This minibinder is a 94-residue chain whose contacts with the target come from its first and third helices. The target is a type II toxin-antitoxin system RelE/ParE family toxin from Bacillaceae, and the stretch shown may be one domain of it.

The target's sequence: MEIKSNNDYEVIWIDRARIKLAEMSKFNIDPNLVFRRSLSLLSKDPKKVAYDLVNTDNDVGYEFNGYYWILINNVIVIYEVLDNENKVLVDASFFANTAWAHYVFWHIEPEDWDDIKF

The starting design: SLLGKFTVDELFKIAKKVVKIIKKLVKAIKSGKASKATLRKIILAVKKVVKAILKQLGEKPEEEKSDEEHSLLDGFNWFSERLNILLEILKKSQ

In silico complex, binder last:
Amino acid sequence: MEIKSNNDYEVIWIDRARIKLAEMSKFNIDPNLVFRRSLSLLSKDPKKVAYDLVNTDNDVGYEFNGYYWILINNVIVIYEVLDNENKVLVDASFFANTAWAHYVFWHIEPEDWDDIKF
Amino acid sequence: SLLGKFTVDELFKIAKKVVKIIKKLVKAIKSGKASKATLRKIILAVKKVVKAILKQLGEKPEEEKSDEEHSLLDGFNWFSERLNILLEILKKSQ
């Protein structure tokens, strides 16, 4: 069975994103499922399916600010859409249940929540 | 479903709105300026919408869901968890 076969967008994972995905198998993540779904999901209408653009209010230099993101099976998939080339580049992937993900996507840091006292 | 049925396209639009609302709630909580009672009411209202959407998405068996529907289910579950965390923080701060 072909992983992807359509004439919309070609979905390409850069090496570091693919390696990071493979490492998540230790967190009860099925990397093959995430990869296959990303190919199907992002090849059709990658801007429609995005949840938001990455925006870290306090870090204007963060390398993925302005990139699209979506969640697939507890994996955050960060990507850019190259319309002129009809390609989607998956630049990063991260396990969603981390302090880093809380910071980047929800602007929540554990230290900030520990200080809420009355 | 209490809210009727949403199309997949509508659900992606709602997902984008829920993400923005959660980010605004986090900022309001961190500022300490907003009424905790008001914030709690907003969180519960958003949770009600998310719960209705999760119920709709849960009506179809997993093997029959499209990849879009799986992504939406994953997303709204994640949003629900974030809303629960915010609600717990507000309860503990009373």

How does the starting design sit? Helix 1 runs past a basic patch, where its Asp9 pairs with the target's Lys48 and its Phe12 rests on the target's Val49. Further along, Lys20 and Lys23 both form salt bridges with the target's Asp52. Helix 3 lies over a greasier surface. There, the binder's Trp78 nestles among the target's Trp69, Leu71, Ile76, Ala96 and Trp106, Phe79 covers Tyr51 and Trp106, and Asp67 pairs with Arg37.

How is each replacement judged? Structures and outcomes alike are computed: each effect comes from comparing the interface scores that a structure prediction model gives, and nothing here is measured in a laboratory.

## Positions 53 and 88

Is there any binding benefit from isoleucine 53 to valine together with glutamate 88 to alanine? In the starting design, neither residue has a steady contact with the target; position 53 is in helix 2 and position 88 in helix 3.

Yes, a predicted benefit, and a plain one. Both replacements are carried forward into the working design. Val53 still touches nothing on the target, while Ala88 now rests against the target's Ile116. A small nonpolar side chain probably suits that greasy neighbor better than a charged one, though the two replacements are not tested apart.

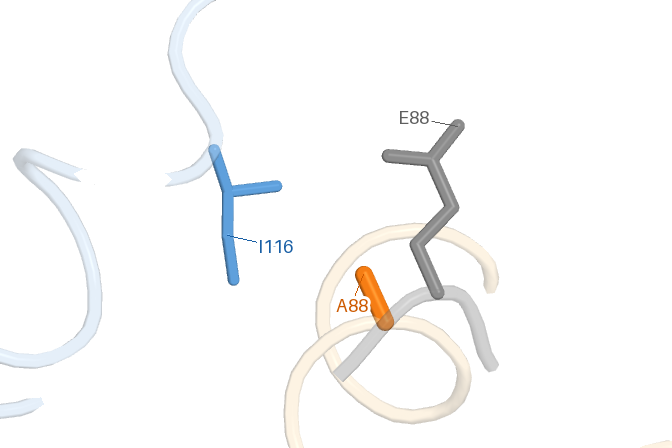
Glutamate 88 to alanine, with the old side chain in gray, the new one in orange and the target's Ile116 in blue. The close-ups each come from a single predicted structure, whose polar contacts are dashed; the text counts only contacts that most of the models share.

## Position 20

How does lysine 20 to histidine change affinity for the target? The lysine, in helix 1, forms a salt bridge with the target's Asp52.

It probably leaves it unchanged, so the working design stays as it is. His20 has no steady contact with the target, and the binder's Val26 also loses its contact with the target's Ile108. The predicted cost of losing this salt bridge is small, perhaps because the binder's Lys23 offers Asp52 another positive charge.

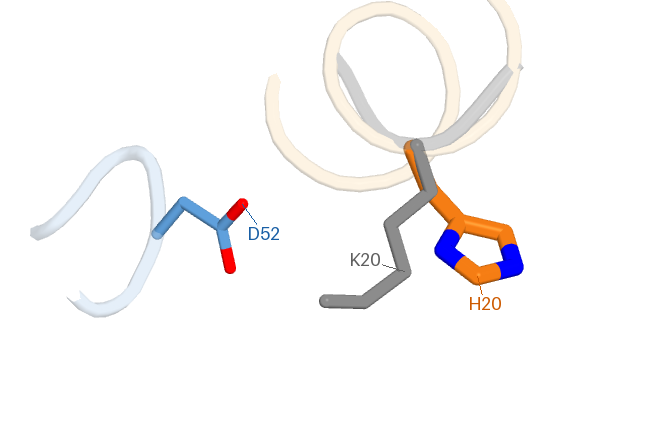
Lysine 20 to histidine, beside the target's Asp52.

## Positions 20 and 23

Is lysine 20 to tyrosine, joined by lysine 23 to isoleucine, likely to be harmful to binding? Both lysines form salt bridges with the target's Asp52.

Yes, likely harmful, and the working design keeps its lysines. Tyr20 finds no steady partner, and Ile23 only grazes the target's Asp52, Phe105 and Trp106. The likely reason is that Asp52 loses both of its positive partners at once, although the pair cannot show which loss matters more.

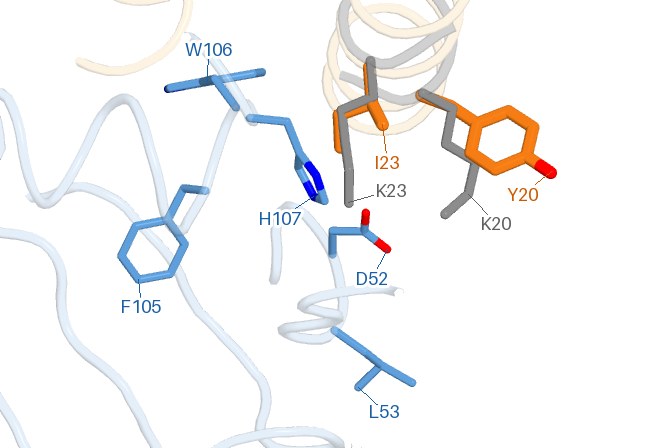
Lysine 20 to tyrosine and lysine 23 to isoleucine, near the target's Asp52, Leu53, Phe105, Trp106 and His107.

## Position 85

Any binding benefit from isoleucine 85 to leucine? The isoleucine, in helix 3, touches the target's Trp113, Ile116 and Phe118.

None; the replacement is a predicted liability, and isoleucine stays. Leu85 turns to the target's Ile108 and gives up all three earlier neighbors. The two side chains are equally greasy, so the difference probably lies in shape: leucine branches at a different point and seems to fill this spot less well.

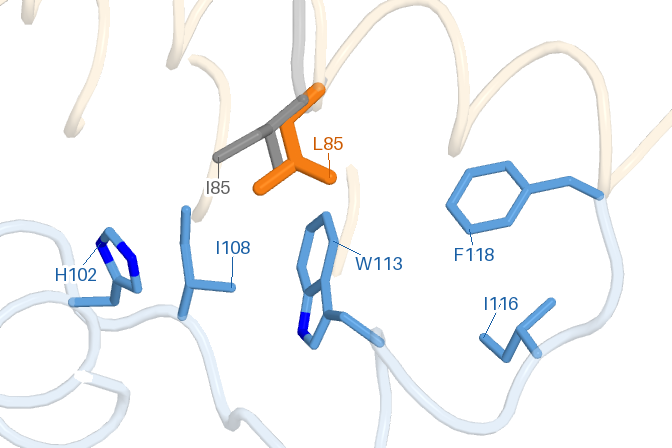
Isoleucine 85 to leucine, with the target's His102, Ile108, Trp113, Ile116 and Phe118.

## Position 26

How does valine 26 to leucine change affinity for the target? The valine, in helix 1, lies against the target's His107 and Ile108.

It probably lowers it, so valine stays. Leu26 keeps His107 but loses Ile108. Elsewhere, the binder's Lys92 gains a salt bridge with the target's Asp112, which doesn't rescue the prediction. The extra bulk of leucine may simply fit this place poorly.

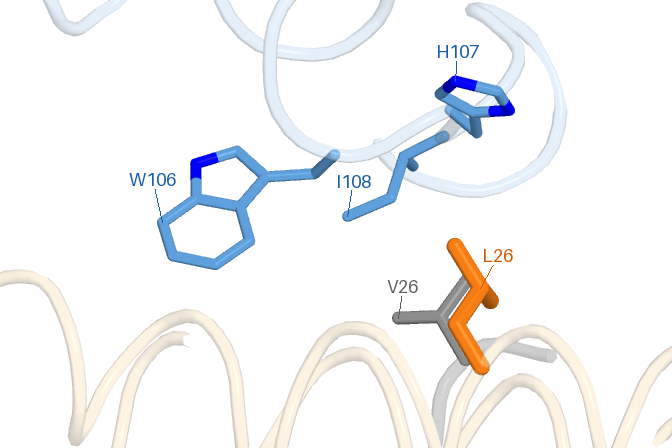
Valine 26 to leucine, near the target's Trp106, His107 and Ile108.

## Positions 12 and 79

Is phenylalanine 12 to tyrosine, made along with phenylalanine 79 to leucine, likely to be harmful to binding? Phe12 covers the target's Lys48 and Val49, and Phe79 covers its Tyr51 and Trp106.

Yes, likely harmful, and by a wide margin; neither replacement is kept. Tyr12 holds the same two neighbors, but Leu79 reaches only Trp106. The loss of an aromatic ring beside Tyr51 may contribute, yet the two replacements arrive together and the drop cannot be assigned to either.

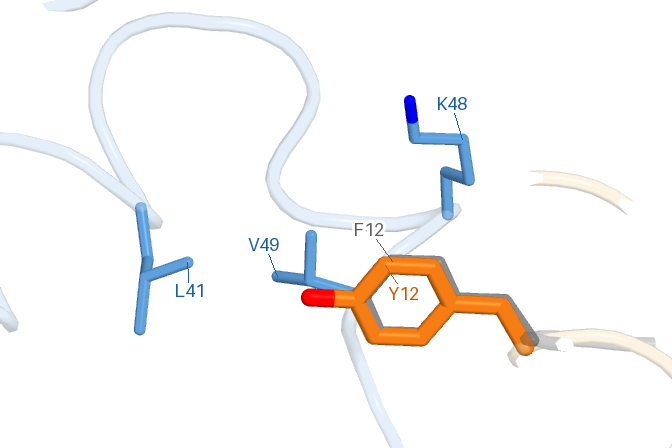
Phenylalanine 12 to tyrosine, with the target's Leu41, Lys48 and Val49.

## Position 9

Any binding benefit from aspartate 9 to lysine? The aspartate, near the start of helix 1, forms a salt bridge with the target's Lys48.

None. It's a severe liability by prediction, and aspartate stays. Lys9 now sits close to Lys48 with the same positive charge. As this is the only replacement, the likely reason is plain: an attraction gives way to a repulsion.

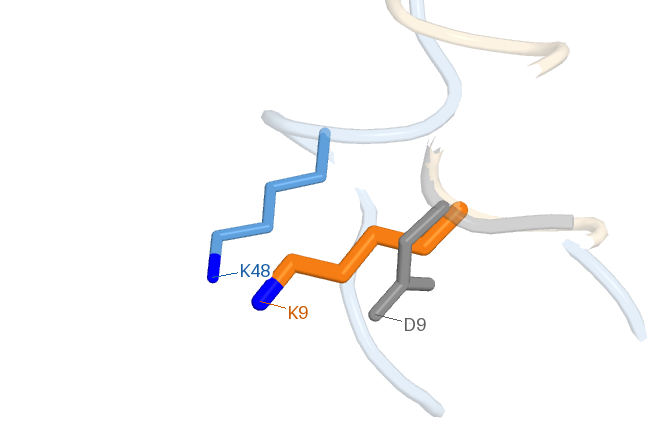
Aspartate 9 to lysine, facing the target's Lys48.

## Positions 12 and 67

How do phenylalanine 12 to arginine and aspartate 67 to glutamate, taken together, change affinity for the target? Phe12 rests on the target's Lys48 and Val49. Asp67, in helix 3, pairs with Arg36 and Arg37, touches Leu41 and hydrogen-bonds to Ser40.

They probably lower it a great deal, and the working design stays unchanged. Arg12 loses Val49 and brings a positive charge near Lys48. Glu67 keeps its salt bridge with Arg37 but no longer meets Arg36, Ser40 or Leu41. Like charges at position 12 probably hurt, though the share owed to position 67 is unknown.

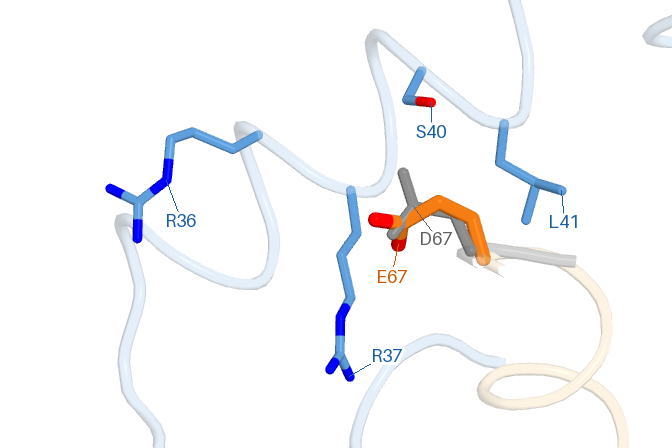
Aspartate 67 to glutamate, with the target's Arg36, Arg37, Ser40 and Leu41.

## Positions 23 and 68

Is lysine 23 to tyrosine, combined with glutamate 68 to leucine, likely to be harmful to binding? Lys23 forms a salt bridge with the target's Asp52, and Glu68, in helix 3, lies on its Leu41.

Yes, likely harmful, and both original residues stay. Tyr23 does find partners, hydrogen-bonding to the target's Asn55 and Asp57 and resting on His107, while Leu68 still covers Leu41. Losing the charge pair with Asp52 is a possible reason, but the new contacts muddy the picture and the replacements are not separated.

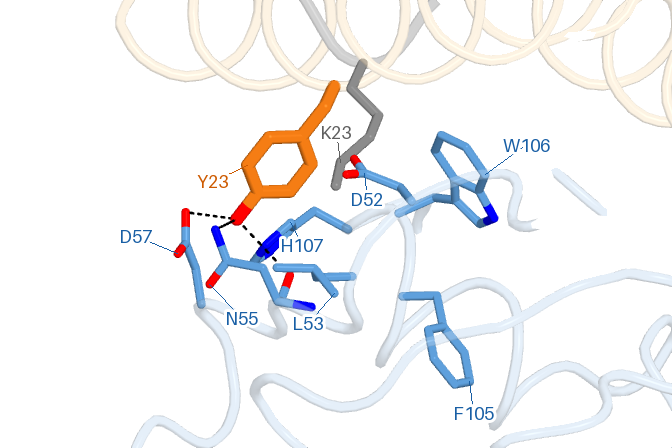
Lysine 23 to tyrosine, among the target's Asp52, Asn55, Asp57 and His107.

## Positions 21 and 82

Any binding benefit from isoleucine 21 to alanine paired with arginine 82 to isoleucine? Ile21 has no steady contact with the target. Arg82, in helix 3, hydrogen-bonds to the target's His102 and also lies against His102 and Trp106.

Yes, a plain predicted benefit, and both replacements join the working design. Ala21 still touches nothing on the target. Ile82 gives up the hydrogen bond, keeps His102 and Trp106, and adds Ile108. A greasy side chain probably suits this largely nonpolar surface, although position 21 may also play a part.

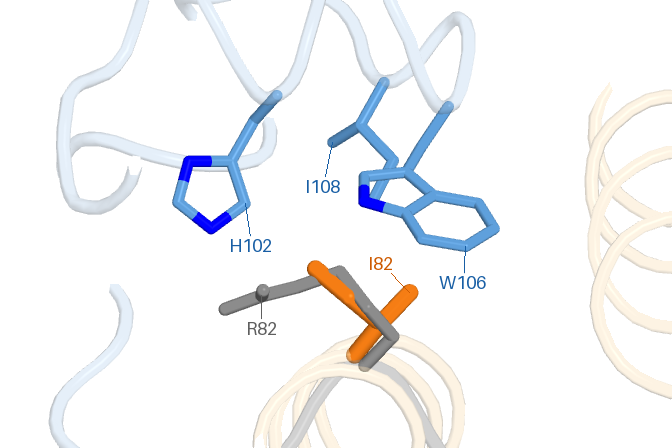
Arginine 82 to isoleucine, with the target's His102, Trp106 and Ile108.

## Position 15

How does alanine 15 to aspartate change affinity for the target? The alanine, in helix 1, makes only light contact with the target's Tyr51.

It probably lowers it, so alanine stays. Asp15 touches Tyr51 more firmly, and the binder's Glu68 gains a salt bridge with the target's Lys48, but His70 and Ser71 lose hydrogen bonds to Arg37 and Tyr51. A charged group against an aromatic ring may be a poor match; the mixed contacts don't settle it.

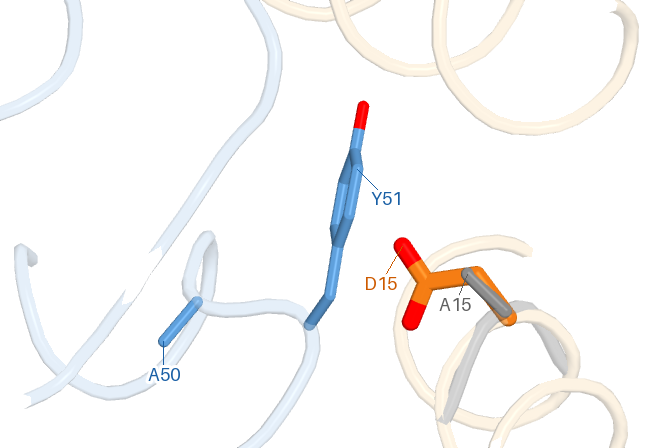
Alanine 15 to aspartate, beside the target's Ala50 and Tyr51.

## Positions 16 and 79

Is lysine 16 to arginine, made with phenylalanine 79 to methionine, likely to be harmful to binding? Lys16 hydrogen-bonds to the backbone of the target's Lys48 and Ala50 and lies on Tyr51. Phe79 covers Tyr51 and Trp106.

Yes, likely harmful, and neither is kept. Arg16 reproduces every contact of the lysine, whereas Met79 loses Tyr51. That makes the missing aromatic ring the more visible change, but the pair leaves the cause open.

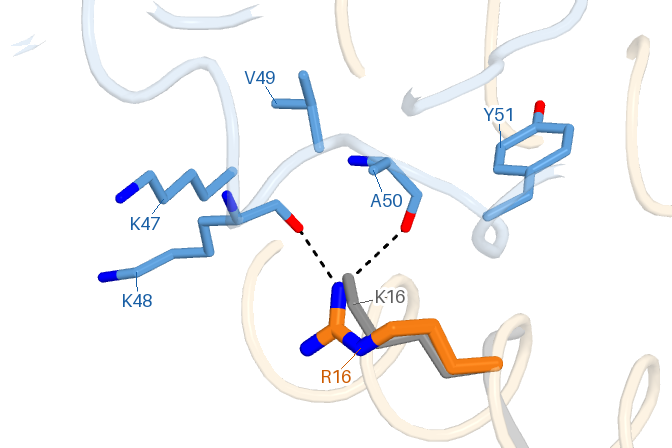
Lysine 16 to arginine, near the target's Lys48, Ala50 and Tyr51.

## Positions 12 and 82

Any binding benefit from phenylalanine 12 to tyrosine alongside isoleucine 82 to alanine? In the working design Phe12 rests on the target's Val49, and Ile82 touches His102, Trp106 and Ile108.

No benefit, no harm, as predicted, so the working design stands. Tyr12 keeps Val49, while Ala82 is too short to hold more than Trp106. New contacts elsewhere, including a hydrogen bond from the binder's Trp78 to the backbone of the target's Ala96, may offset that loss.

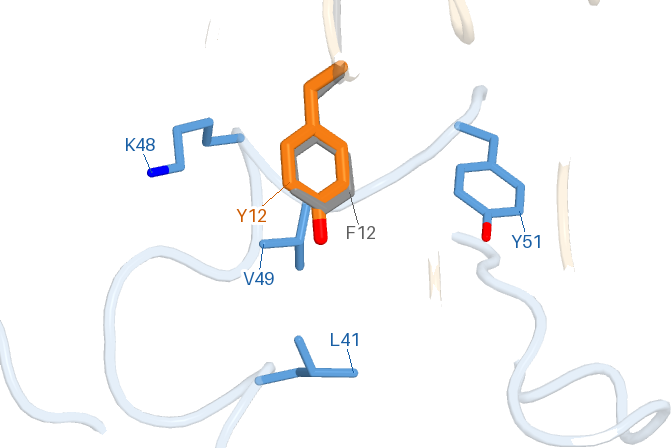
Phenylalanine 12 to tyrosine, with the target's Lys48, Val49 and Tyr51.

## Positions 79 and 92

How does phenylalanine 79 to leucine, together with lysine 92 to aspartate, change affinity for the target? Phe79 covers the target's Tyr51 and Trp106, and Lys92, near the end of helix 3, forms a salt bridge with Asp115.

It probably lowers it, and both original residues stay. Leu79 keeps only Trp106, and Asp92 barely meets Asp115 and Ile116. Placing a negative charge near Asp115 is a likely drawback, but the loss at position 79 comes with it.

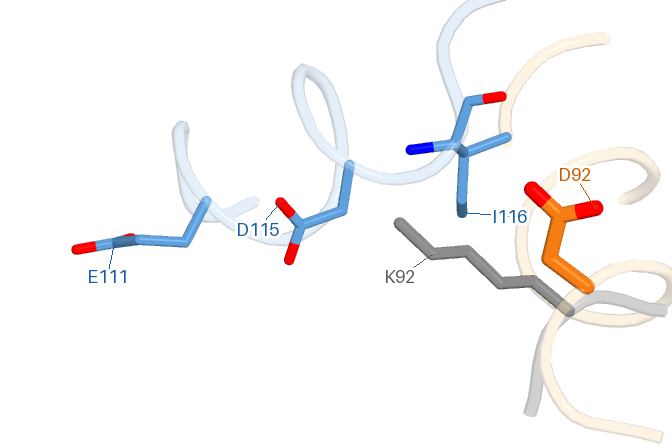
Lysine 92 to aspartate, near the target's Glu111, Asp115 and Ile116.

## Position 71

Is serine 71 to leucine likely to be harmful to binding? The serine, in helix 3, touches the target's Leu41, and its side chain hydrogen-bonds to Tyr51 and to the backbone of Leu71. Its own backbone also bonds to Tyr51.

No, likely beneficial, and plainly so; leucine joins the working design. Leu71 loses the side-chain hydrogen bonds but keeps the backbone one, and it now covers the target's Leu41, Val49, Tyr51 and Ile70. Burying more nonpolar surface probably outweighs the lost polar contacts.

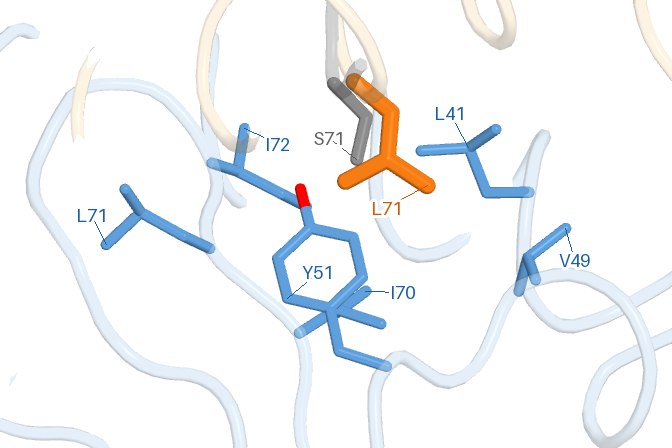
Serine 71 to leucine, with the target's Leu41, Val49, Tyr51, Ile70 and Leu71.

## Positions 16 and 74

Any binding benefit from lysine 16 to glutamate with aspartate 74 to phenylalanine? Lys16 hydrogen-bonds to the backbone of the target's Lys48 and Ala50. Asp74, in helix 3, does the same to the backbone of Asn73 and touches Leu71.

None. It's a large predicted liability, and both are dropped. The model settles on no reliable placement for this design, so its new contacts can't be described. Both replacements remove side chains that bond to the target's backbone, which may be part of the reason.

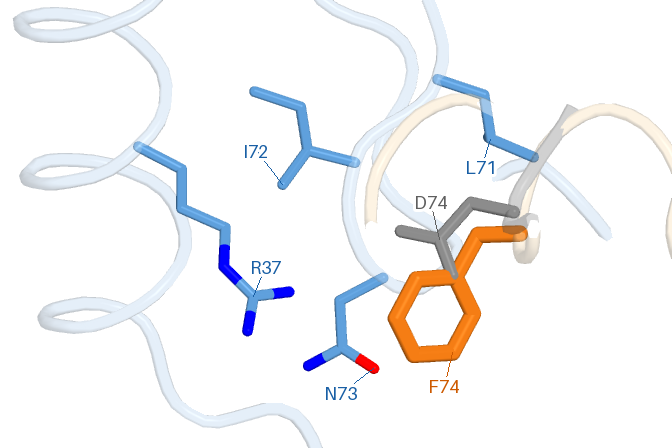
Aspartate 74 to phenylalanine, laid onto the earlier design's pose beside the target's Arg37, Leu71 and Asn73.

## Positions 9 and 86

How does aspartate 9 to tyrosine, joined by leucine 86 to alanine, change affinity for the target? Asp9 forms a salt bridge with the target's Lys48, and Leu86, in helix 3, rests on its Ile108.

It probably leaves it unchanged, so the working design stays. Tyr9 only brushes Lys48, and Ala86 has no steady contact. In apparent compensation, the binder's Val26 picks up Ile108 and its Lys30 gains a salt bridge with the target's Asp112.

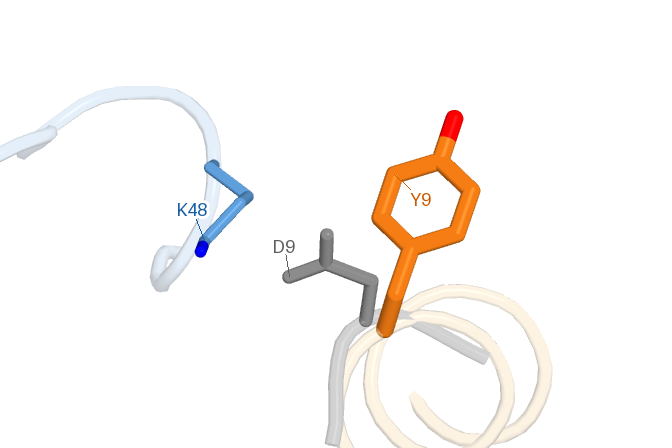
Aspartate 9 to tyrosine, near the target's Lys48.

## Positions 16 and 20

Is lysine 16 to leucine, with lysine 20 to asparagine, likely to be harmful to binding? Lys16 hydrogen-bonds to the backbone of the target's Lys48 and Ala50, while Lys20 now makes only slight contact with Asp52.

Yes, likely harmful, and both lysines stay. Leu16 lies against Asp52 instead, and Asn20 touches Asp52 as lightly as the lysine did. Leucine cannot form the lost hydrogen bonds, which probably matters, though the two replacements are not isolated.

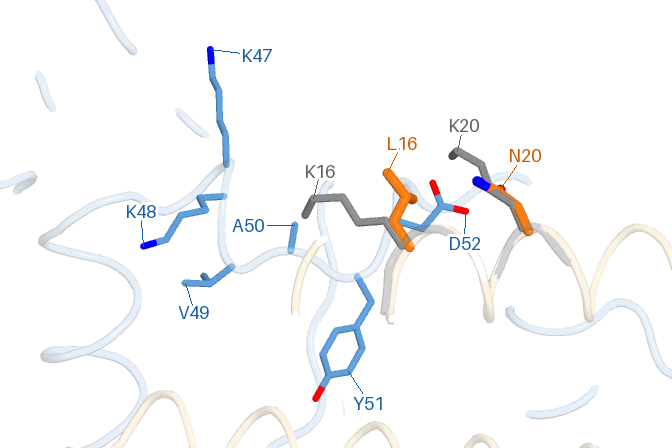
Lysine 16 to leucine and lysine 20 to asparagine, with the target's Lys48, Ala50 and Asp52.

## The design that remains

Which design is the overall best? It is the working design carrying valine 53, alanine 88, alanine 21, isoleucine 82 and leucine 71, and it is predicted to be far better than the start.

Its sequence: SLLGKFTVDELFKIAKKVVKAIKKLVKAIKSGKASKATLRKIILAVKKVVKAVLKQLGEKPEEEKSDEEHLLLDGFNWFSEILNILLAILKKSQ

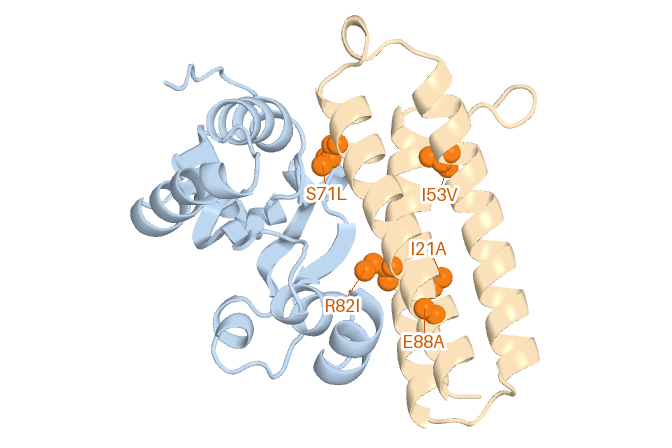
The whole final complex, with the target in pale blue, the binder in pale orange and the side chains that differ from the start as orange spheres.

## What this target wants from a binder

Which positions carry the interface? On helix 1, the predictions favor an acid at position 9 facing the target's Lys48. Lysine there is strongly disfavored, while tyrosine holds level in a paired design. Position 12 favors an aromatic ring; tyrosine's results depend on its companion, and arginine appears only in a much weaker pair. Lysine remains the safest choice at 16, where it reaches the target's backbone, and at 23, where it meets Asp52. Every departure at those two positions falls in a weaker design, but always with a second replacement. Position 20 is more forgiving, since histidine alone costs nothing.

What does helix 3 need? Mostly greasy side chains of the right shape. Leucine at 71 has the clearest support, because it is tested alone. Isoleucine at 82 and alanine at 88 are favored too, each with a partner that touches nothing on the target, though alanine at 82 also holds level in a pair. Phenylalanine at 79 looks worth keeping, since each design that replaces it is weaker, again never alone.

What should be avoided? Positive charge near Lys48 and negative charge near Asp115 are poor bets, the second with more doubt. An acid at 15 is disfavored as well. Nor is extra or rearranged grease always welcome: leucine in place of valine 26 or isoleucine 85 is predicted to weaken binding. The predictions favor matching charge at the polar edges and fitting shape, not just greasiness, in between.